# Mutating a Nanobody Against a DUF3331 Domain Protein

The target is a DUF3331 domain-containing protein from Burkholderiaceae, possibly shown here as one domain of a longer chain. The binder is a nanobody, a single antibody domain that reads its target mainly through three loops, CDR1, CDR2 and CDR3. Structures and binding effects alike are computed, not measured; they are plausible, but whether any design really binds is unknown.

Target: MPNLPTPSRLSVVEKLSSTTISVRWSDPCMGRYESQIWGLGSAPSDAVCALSGEAIHRGDPIFRPRVSRTYAPVNRHRMILASVVACALEEASC

Starting design: DVQLQESGGGLVQAGGSLRLSCAASGSLSDYNAVGWWRQAPGKEREFVARILLSGSTGLADSVKGRFTISIDSAENTLALQMNRLKPEDTAVYYCFAFSGTMYWGQGTQVTVSS

Predicted complex (target, then binder):
């Protein structure tokens, strides 16, 4: 049985571009972000969607926090399915 | 804190149907997502189905066309209708509710005999 996912409070704030969104995220253990930039990508491994609790399979289209050489947020491994992002923004019927 | 209690599990012949229910101590409409995962003996927990606050449903490929997820807002219950059951559907089924925190039920056993 896998460990239960560590819960986080998050919401999709807005779409910034075709490949980026702004996310509000907070977790008592992992930190708080009022407007964190998440970018579109492919899931590198199986995971659980941080918004909907459903399975993510390797290769699925997802959003995750952007990182750089000098910035690696503590929640950088969290992912949201792109289809779930669309539902959260009410851009498409899910 | 919501408490979740599954019911409706049992033994059923292959090809049969079963309906699982999940009762919640708080309103299910307060959650971004509610749904089901399952765990077969000796296997990792597997996603089955979820329904979003918008009413949108998502199901695992292995159960599409056979299972239906629904919510009864008046009764505050989540249901999983399972049709054309196969032995590989044998598992403990767990209800979940998610909105910042993941809440799990204790599980209900479904056994599908060949």
């Amino acid at each position: 049985m896998p460990n239960l996912p560590t819960p986080s409070r998050l919401s999709v704030v807005e779409k910034l571009s075709s490949t980026t969104i702004s996310v509000r995220w907070s977790d008592p253990c992992m930190g708080r972000y009022e407007s964190q930039i998440w970018g579109l990508g492919s899931a590198p491994s199986d995971a659980v969607c941080a918004l909907s609790g459903e399975a993510i399979h390797r290769g699925d289209p997802i959003f995750r926090p952007r990182v750089s050489r000098t910035y690696a947020p503590v929640n950088r491994h969290r992912m949201i399915l792109a289809s779930v992002v669309a539902c959260a923004l009410e851009e498409a019927s899910c | 804190d919501v408490q979740l209690q599954e019911s409706g599990g049992g033994l059923v012949q292959a090809g049969g149907s079963l309906r699982l229910s999940c009762a919640a101590s708080g309103s299910l409409s307060d959650y971004n997502a509610v749904g089901w995962w399952r765990q077969a003996p000796g296997k990792e927990r597997e996603f089955v189905a979820r329904i979003l606050l918008s009413g949108s449903t998502g199901l695992a490929d292995s159960v599409k066309g056979r299972f239906t997820i629904s919510i009864d807002s008046a009764e505050n219950t989540l249901a999983l209708q399972m049709n054309r059951l196969k032995p590989e559907d044998t598992a403990v089924y767990y209800c979940f509710a998610f909105s910042g925190t993941m809440y799990w039920g204790q599980g209900t056993q479904v056994t599908v005999s060949s």

Numbering is sequential along each chain, so nanobody numbers may differ from standard antibody schemes.

In the starting model, the nanobody uses all three loops and a good deal of framework. In CDR1, Ala33 rests on the target's Ser52. In CDR2, Arg50 forms a salt bridge with the target's Glu54, Leu52 sits against Cys87, and Ser56 hydrogen-bonds to the backbone of Cys94. In CDR3, Phe96 meets Gly53, Phe98 covers Ala50, Leu51 and Ser52, Gly100 pairs backbone to backbone with Ser8, and Thr101 touches Pro7. Framework residues Trp37 and Phe47 lie along the target's Val48, Glu54 and Ala55, while Arg45 and Trp104 reach Pro2 and Leu4 near the target's N-terminus.

Each design below carries one mutation and is compared with the best design so far. A mutation is carried forward only if predicted binding improves.

## 1. Asn32→Arg

The first design changes CDR1 with Asn32→Arg, and its predicted binding is strongly reduced. The starting design stays the best so far. Asn32 has only slight contact with the target's Leu10 and Leu51. With arginine, the model no longer settles on a trustworthy placement, so no new contacts can be read. A likely reason is that a long, charged side chain suits these two greasy neighbours poorly.

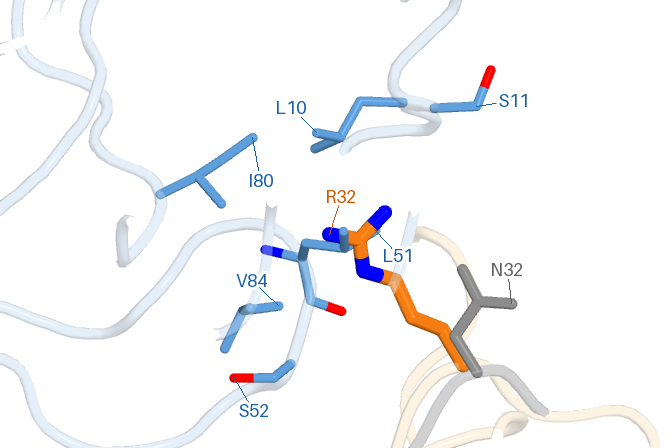
Asn32→Arg laid onto the earlier design's pose, with the old side chain gray, the new one orange, and target residues including Leu10, Leu51 and Ser52 in blue. Only one of the repeated predictions is pictured each time, with dashes for its possible hydrogen bonds; the text goes by what most predictions agree on, which may be fewer bonds.

## 2. Ala33→Thr

One residue along CDR1, the mutation is Ala33→Thr. Predicted binding is reduced, and the starting design is kept. Ala33 sits against the target's Ser52. Threonine is only a little larger and adds a hydroxyl, yet the model loses confidence in how the two proteins dock. Perhaps there is little spare room beside Ser52, though with no reliable pose this remains a guess.

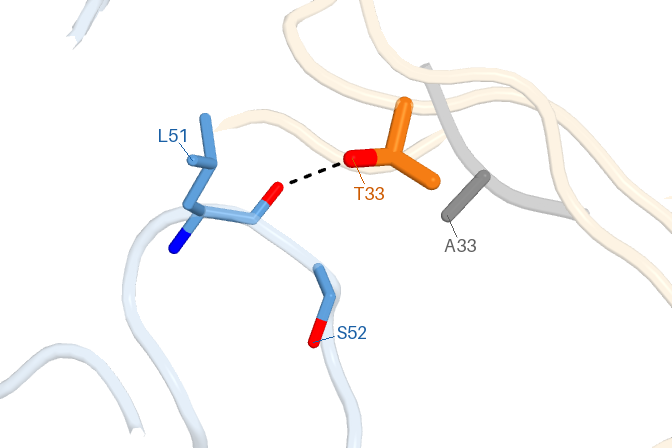
Close-up of Ala33→Thr with the target's Leu51 and Ser52.

## 3. Arg50→His

This design carries Arg50→His in CDR2. Predicted binding is strongly reduced, so the mutation is dropped. Arg50 packs against the target's Glu54 and pairs its positive charge with that residue's negative one. Histidine is shorter and usually only partly charged at neutral pH, which probably makes it a weaker partner for glutamate. The prediction gives no dependable pose from which to check this.

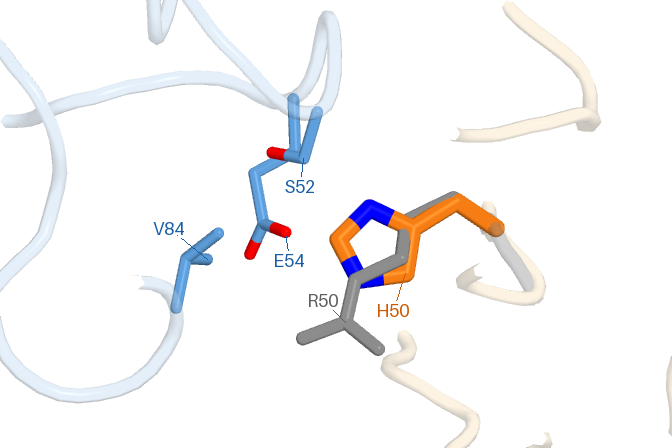
Arg50→His laid onto the earlier design's pose, with the target's Ser52, Glu54 and Val84.

## 4. Leu52→Arg

Here the mutation is Leu52→Arg, also in CDR2, and again predicted binding is strongly reduced. The starting design remains the best so far. Leu52 offers the target's Cys87 a greasy surface. Arginine replaces it with a charged side chain, which plausibly pays a cost for being buried in such a place. No convincing bound arrangement comes out of the model.

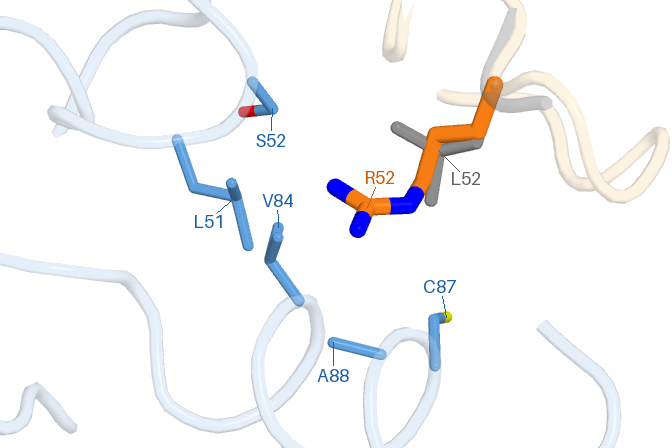
Leu52→Arg laid onto the earlier design's pose, with target residues including Leu51, Val84, Cys87 and Ala88.

## 5. Arg50→Tyr

Returning to position 50, this design tests Arg50→Tyr. It too has strongly reduced predicted binding and is set aside. Tyrosine is large and can form hydrogen bonds, but it carries no positive charge, so the salt bridge to the target's Glu54 cannot form. Histidine and tyrosine differ in size and shape, and both fail to give a confident complex. Together they suggest that the full charge of arginine matters here.

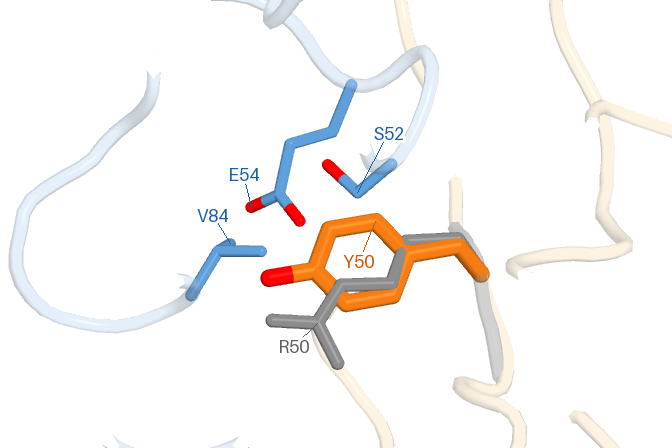
Arg50→Tyr laid onto the earlier design's pose, with the target's Ser52, Glu54 and Val84.

## 6. Asn32→Phe

The mutation is Asn32→Phe, back in CDR1. Predicted binding is reduced, though less severely than with arginine at the same position, and the starting design is retained. On paper, an aromatic ring might seem a good match for the target's Leu10 and Leu51, which asparagine only grazes. The model, however, finds no placement it trusts. The ring's bulk may be the difficulty, but the contacts do not settle the matter.

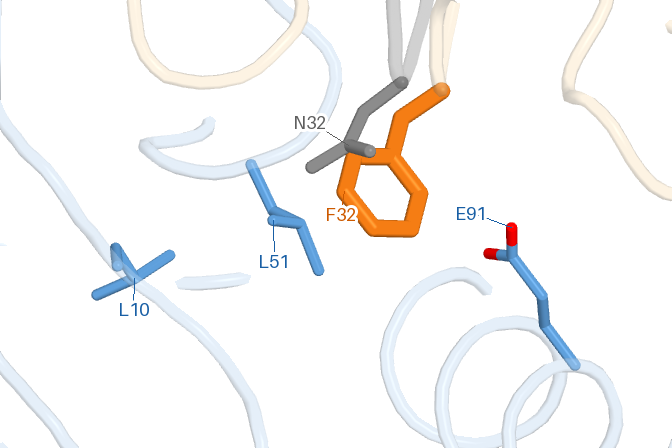
Close-up of Asn32→Phe with the target's Leu10, Leu51 and Glu91.

## 7. Leu52→Ala

This design shortens a CDR2 side chain with Leu52→Ala. Predicted binding is strongly reduced, and the mutation is not carried forward. Alanine is still nonpolar, but it has much less surface to lay against the target's Cys87. Arginine at this position is big but charged; alanine is greasy but small. Since both lose the confident pose, the inference is that position 52 needs size and greasiness at once.

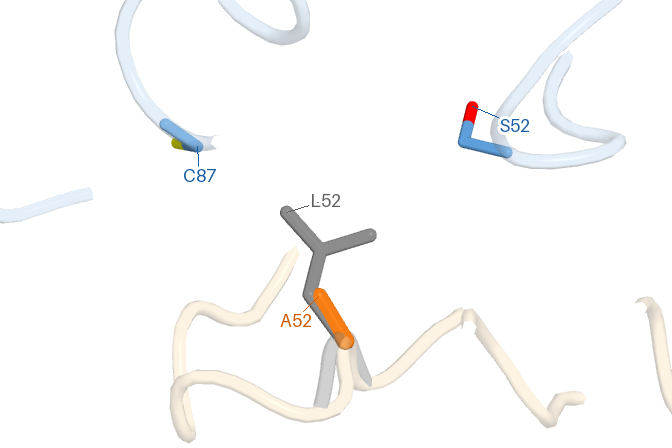
Leu52→Ala laid onto the earlier design's pose, with the target's Ser52 and Cys87.

## 8. Asn32→Leu

A third substitution at position 32 is Asn32→Leu. Predicted binding is reduced, and the starting design stays in place. Leucine is nonpolar and not much larger than asparagine, so neither charge nor great bulk can account for this result. What the three variants share is the loss of asparagine's polar amide, which may matter to the loop itself. That is only a suggestion, because the model again offers no reliable complex to inspect.

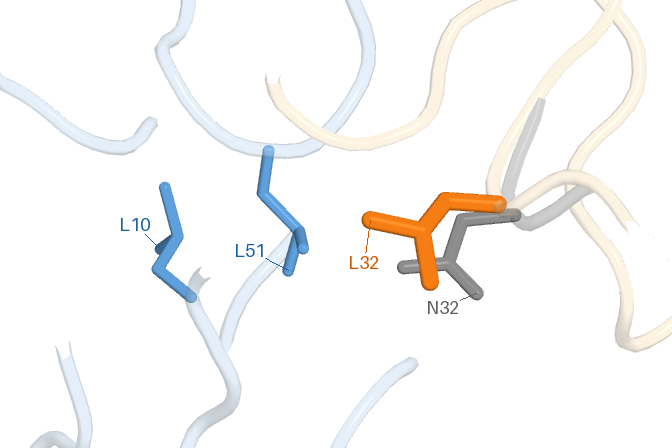
Asn32→Leu laid onto the earlier design's pose, with the target's Leu10 and Leu51.

## 9. Thr101→Phe

Attention moves to CDR3 with Thr101→Phe. Predicted binding is essentially unchanged, so the starting design is kept. Thr101 touches the target's Pro7, whereas Phe101 holds no lasting contact with the target. Elsewhere, the nanobody's Trp37 gains packing on Glu54, and Ser56 loses its hydrogen bond to the backbone of Cys94. Apparently the contact with Pro7 contributes little, or its loss is offset by the other changes.

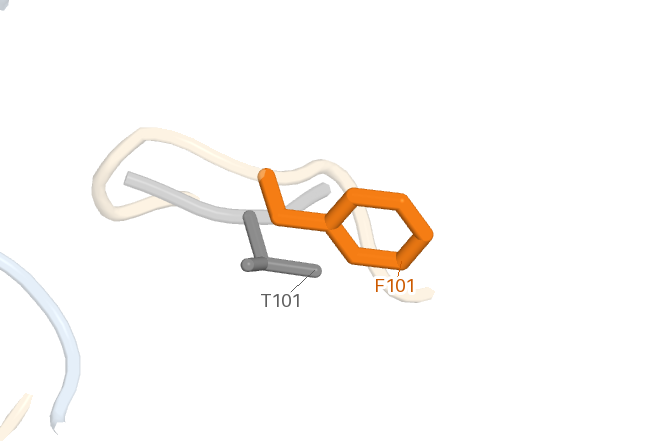
Close-up of Thr101→Phe, the old binder laid onto the new pose, with no target residue near enough to be drawn.

## 10. Gly100→Arg

The neighbouring CDR3 mutation is Gly100→Arg, and predicted binding is strongly reduced. The best design so far does not change. Gly100 meets the target's Ser8 through a hydrogen bond between the two backbones. Glycine has no side chain to get in the way of such a close approach; arginine brings a long one, and crowding is a reasonable explanation. The variant has no pose firm enough to show whether the hydrogen bond survives.

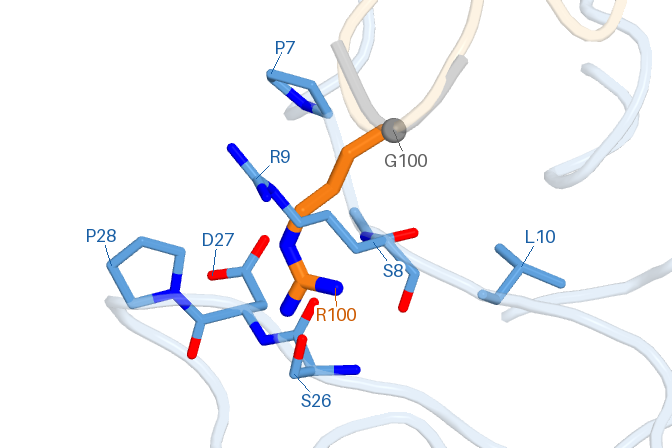
Gly100→Arg laid onto the earlier design's pose, with target residues including Pro7, Ser8, Arg9 and Leu10.

## 11. Leu53→Tyr

In CDR2, the mutation is Leu53→Tyr. Predicted binding is improved, and this becomes the best design so far. Leu53 has no steady contact with the target. Tyr53 packs on Ser11, Leu51 and Ala88, and its side chain hydrogen-bonds to the backbone of Val12. An aromatic ring with a polar hydroxyl suits a site that offers both kinds of contact.

The whole pose also shifts. Leu52 gains Val84 and Ala88, while Ser56 exchanges its hydrogen bond to the backbone of Cys94 for one to the backbone of Cys87. In return, Trp37 loses its packing on Val48 and its hydrogen bond to the backbone of Gly53. The gain therefore may not belong to the tyrosine contacts alone.

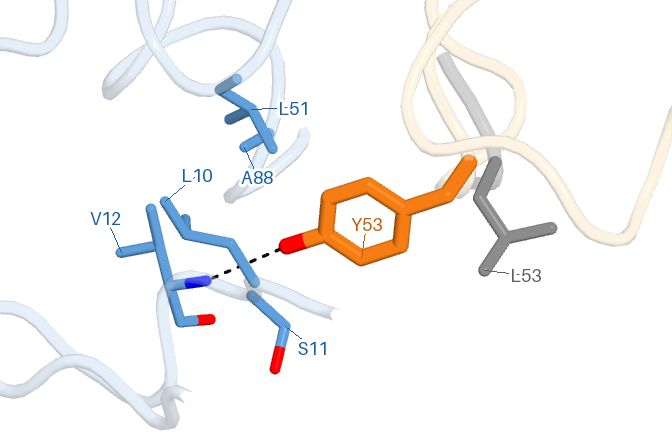
Close-up of Leu53→Tyr, the old binder laid onto the new pose, with the target's Leu10, Ser11, Val12, Leu51 and Ala88.

## 12. Ser54→Tyr

The next design adds Ser54→Tyr, right beside the new tyrosine. Predicted binding is reduced, so the mutation is discarded. Ser54 already packs on the target's Ala88; Tyr54 keeps that contact and adds a side-chain hydrogen bond to Ala88's backbone. But the nanobody's Leu52 loses Val84, Cys87 and Ala88, gaining only Leu51. A bulky ring here probably displaces leucine from its greasy surroundings, and the local gain does not make up for it.

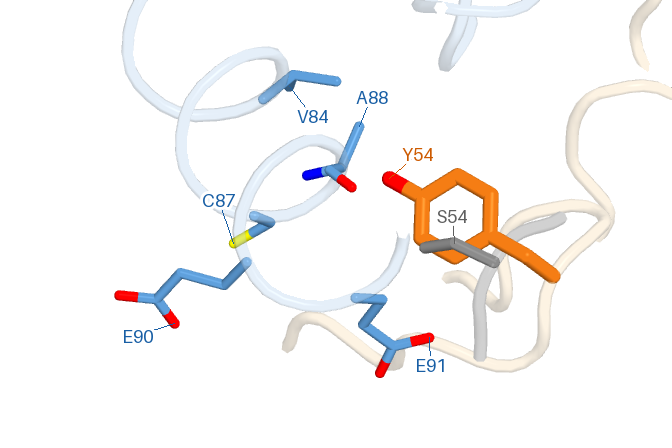
Close-up of Ser54→Tyr with the target's Val84, Cys87, Ala88, Glu90 and Glu91.

## 13. Ser56→Ala

Still in CDR2, the mutation is Ser56→Ala. Predicted binding is improved, and the mutation joins Tyr53 in the best design so far. Ser56 packs on the target's Cys87 and hydrogen-bonds to its backbone. Ala56 keeps the packing but cannot make that bond. Away from the site, Tyr31 and Ser99 of the nanobody now touch Pro7. A small nonpolar side chain may simply be more at ease against Cys87, although the contacts do not fully explain the gain.

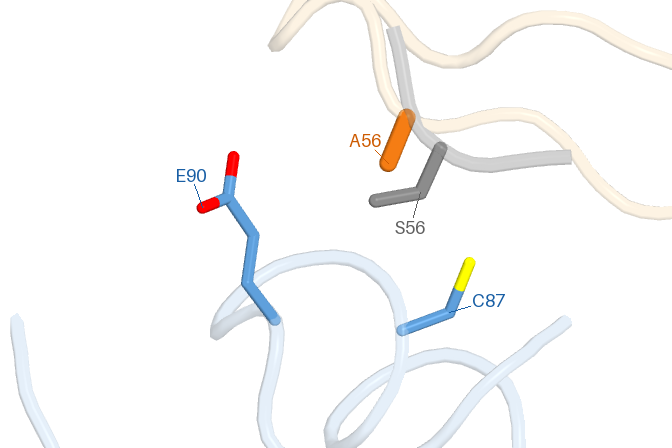
Close-up of Ser56→Ala with the target's Cys87 and Glu90.

## 14. Ala33→Phe

Position 33 in CDR1 is revisited with Ala33→Phe. Predicted binding is strongly reduced, and the best design so far stands. Phe33 touches more of the target than Ala33 does, reaching Leu51, Ser52 and Val84, yet the nanobody adopts a different pose. Large side chains can make contacts by pushing everything else aside. Along with the threonine result, this hints that the position favors something small.

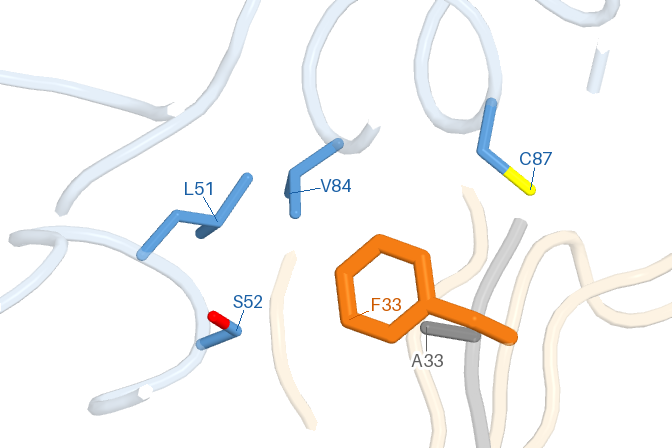
Close-up of Ala33→Phe, the old binder laid onto the new pose, with the target's Leu51, Ser52, Val84 and Cys87.

## 15. Ser99→Arg

In CDR3, the mutation is Ser99→Arg. Predicted binding is reduced, and it is not adopted. Ser99 packs on the target's Pro7 and forms two kinds of hydrogen bond with Ser8: one from its own backbone, the other from its side chain to Ser8's backbone. Arg99 still packs on Pro7 and Ser8, but both hydrogen bonds disappear, as does Tyr31's contact with Pro7. A new hydrogen bond between Thr57 and the target's Ser93 does not appear to compensate. The compact, polar serine seems the better fit.

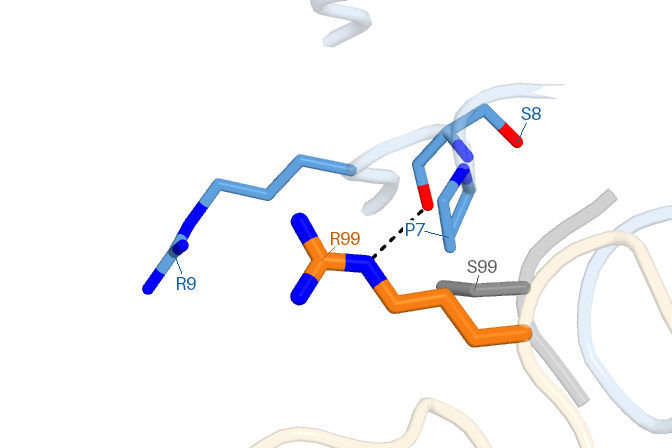
Close-up of Ser99→Arg with the target's Pro7, Ser8 and Arg9.

## 16. Met102→Arg

Also in CDR3, this design carries Met102→Arg. Predicted binding is improved, and it becomes the best design so far. Met102 packs on the target's Gly53. Arg102 packs on Val48 instead, and its side chain hydrogen-bonds to the backbone of Gly53. Arginine's long chain and polar end can plausibly serve both contacts, where methionine offers mainly packing. Trp37 also gains contact with Glu54, while Tyr31 loses Pro7 and Leu52 loses the target's Ser52.

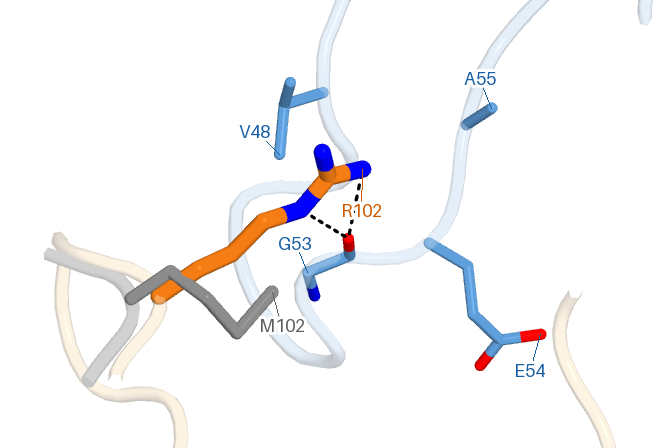
Close-up of Met102→Arg with the target's Val48, Gly53, Glu54 and Ala55.

## 17. Gly58→Val

The mutation here is Gly58→Val, at the end of CDR2. Predicted binding is reduced, and the best design so far is left as it is. Gly58 only brushes the target's Cys94, whereas Val58 packs on it. Arg50 also gains packing on Glu54, and Leu52 gains Leu51, while Trp37 loses Glu54. The contact list looks richer, so it does not explain the drop.

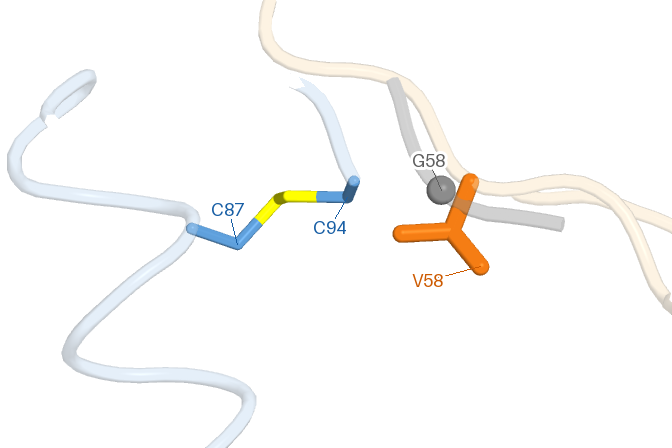
Close-up of Gly58→Val with the target's Cys87 and Cys94.

## The Final Design

The overall best is the design from section 16, which combines Leu53→Tyr, Ser56→Ala and Met102→Arg. Its predicted binding is strongly improved over the starting design, and its modelled interface is confident.

Final design: DVQLQESGGGLVQAGGSLRLSCAASGSLSDYNAVGWWRQAPGKEREFVARILYSGATGLADSVKGRFTISIDSAENTLALQMNRLKPEDTAVYYCFAFSGTRYWGQGTQVTVSS

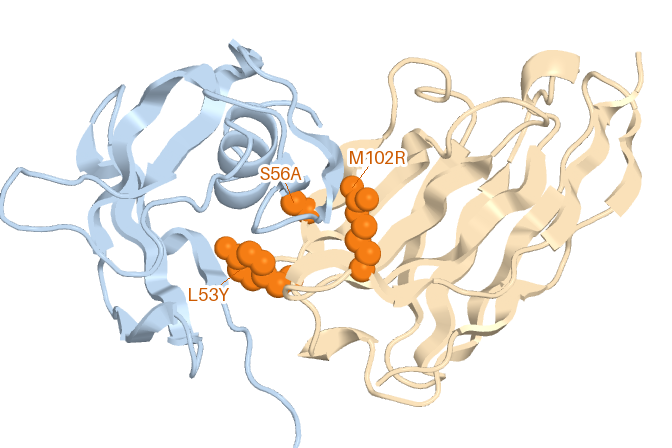
The whole final complex, with the target pale blue, the binder pale orange, and the side chains that differ from the start shown as orange spheres.

## What This Target Wants From a Binder

The predictions favor a CDR2 that combines charge, grease and one well-placed aromatic. Position 50 wants arginine, paired with the target's Glu54; neither histidine nor tyrosine replaces it. Position 52 wants a sizeable nonpolar side chain against Val84, Cys87 and Ala88, so both charge and shortening are best avoided. Position 53 favors tyrosine, which packs on Ser11 and Leu51 and hydrogen-bonds to the backbone of Val12. Position 56 favors alanine beside Cys87.

Bulk is not welcome everywhere in that loop. Tyrosine at 54 and valine at 58 both add local contact, yet both lower predicted binding. Counting contacts is therefore a poor substitute for asking what happens to the rest of the interface.

In CDR1, the predictions favor keeping alanine at 33, where both larger side chains tested do worse, and asparagine at 32, for reasons that remain unclear. In CDR3, they favor glycine at 100 and serine at 99, close to the target's Ser8, and arginine at 102, reaching Val48 and the backbone of Gly53. Arginine thus looks useful at 50 and 102 but harmful at 32, 52, 99 and 100: what matters is whether the target offers its charge and length a suitable partner.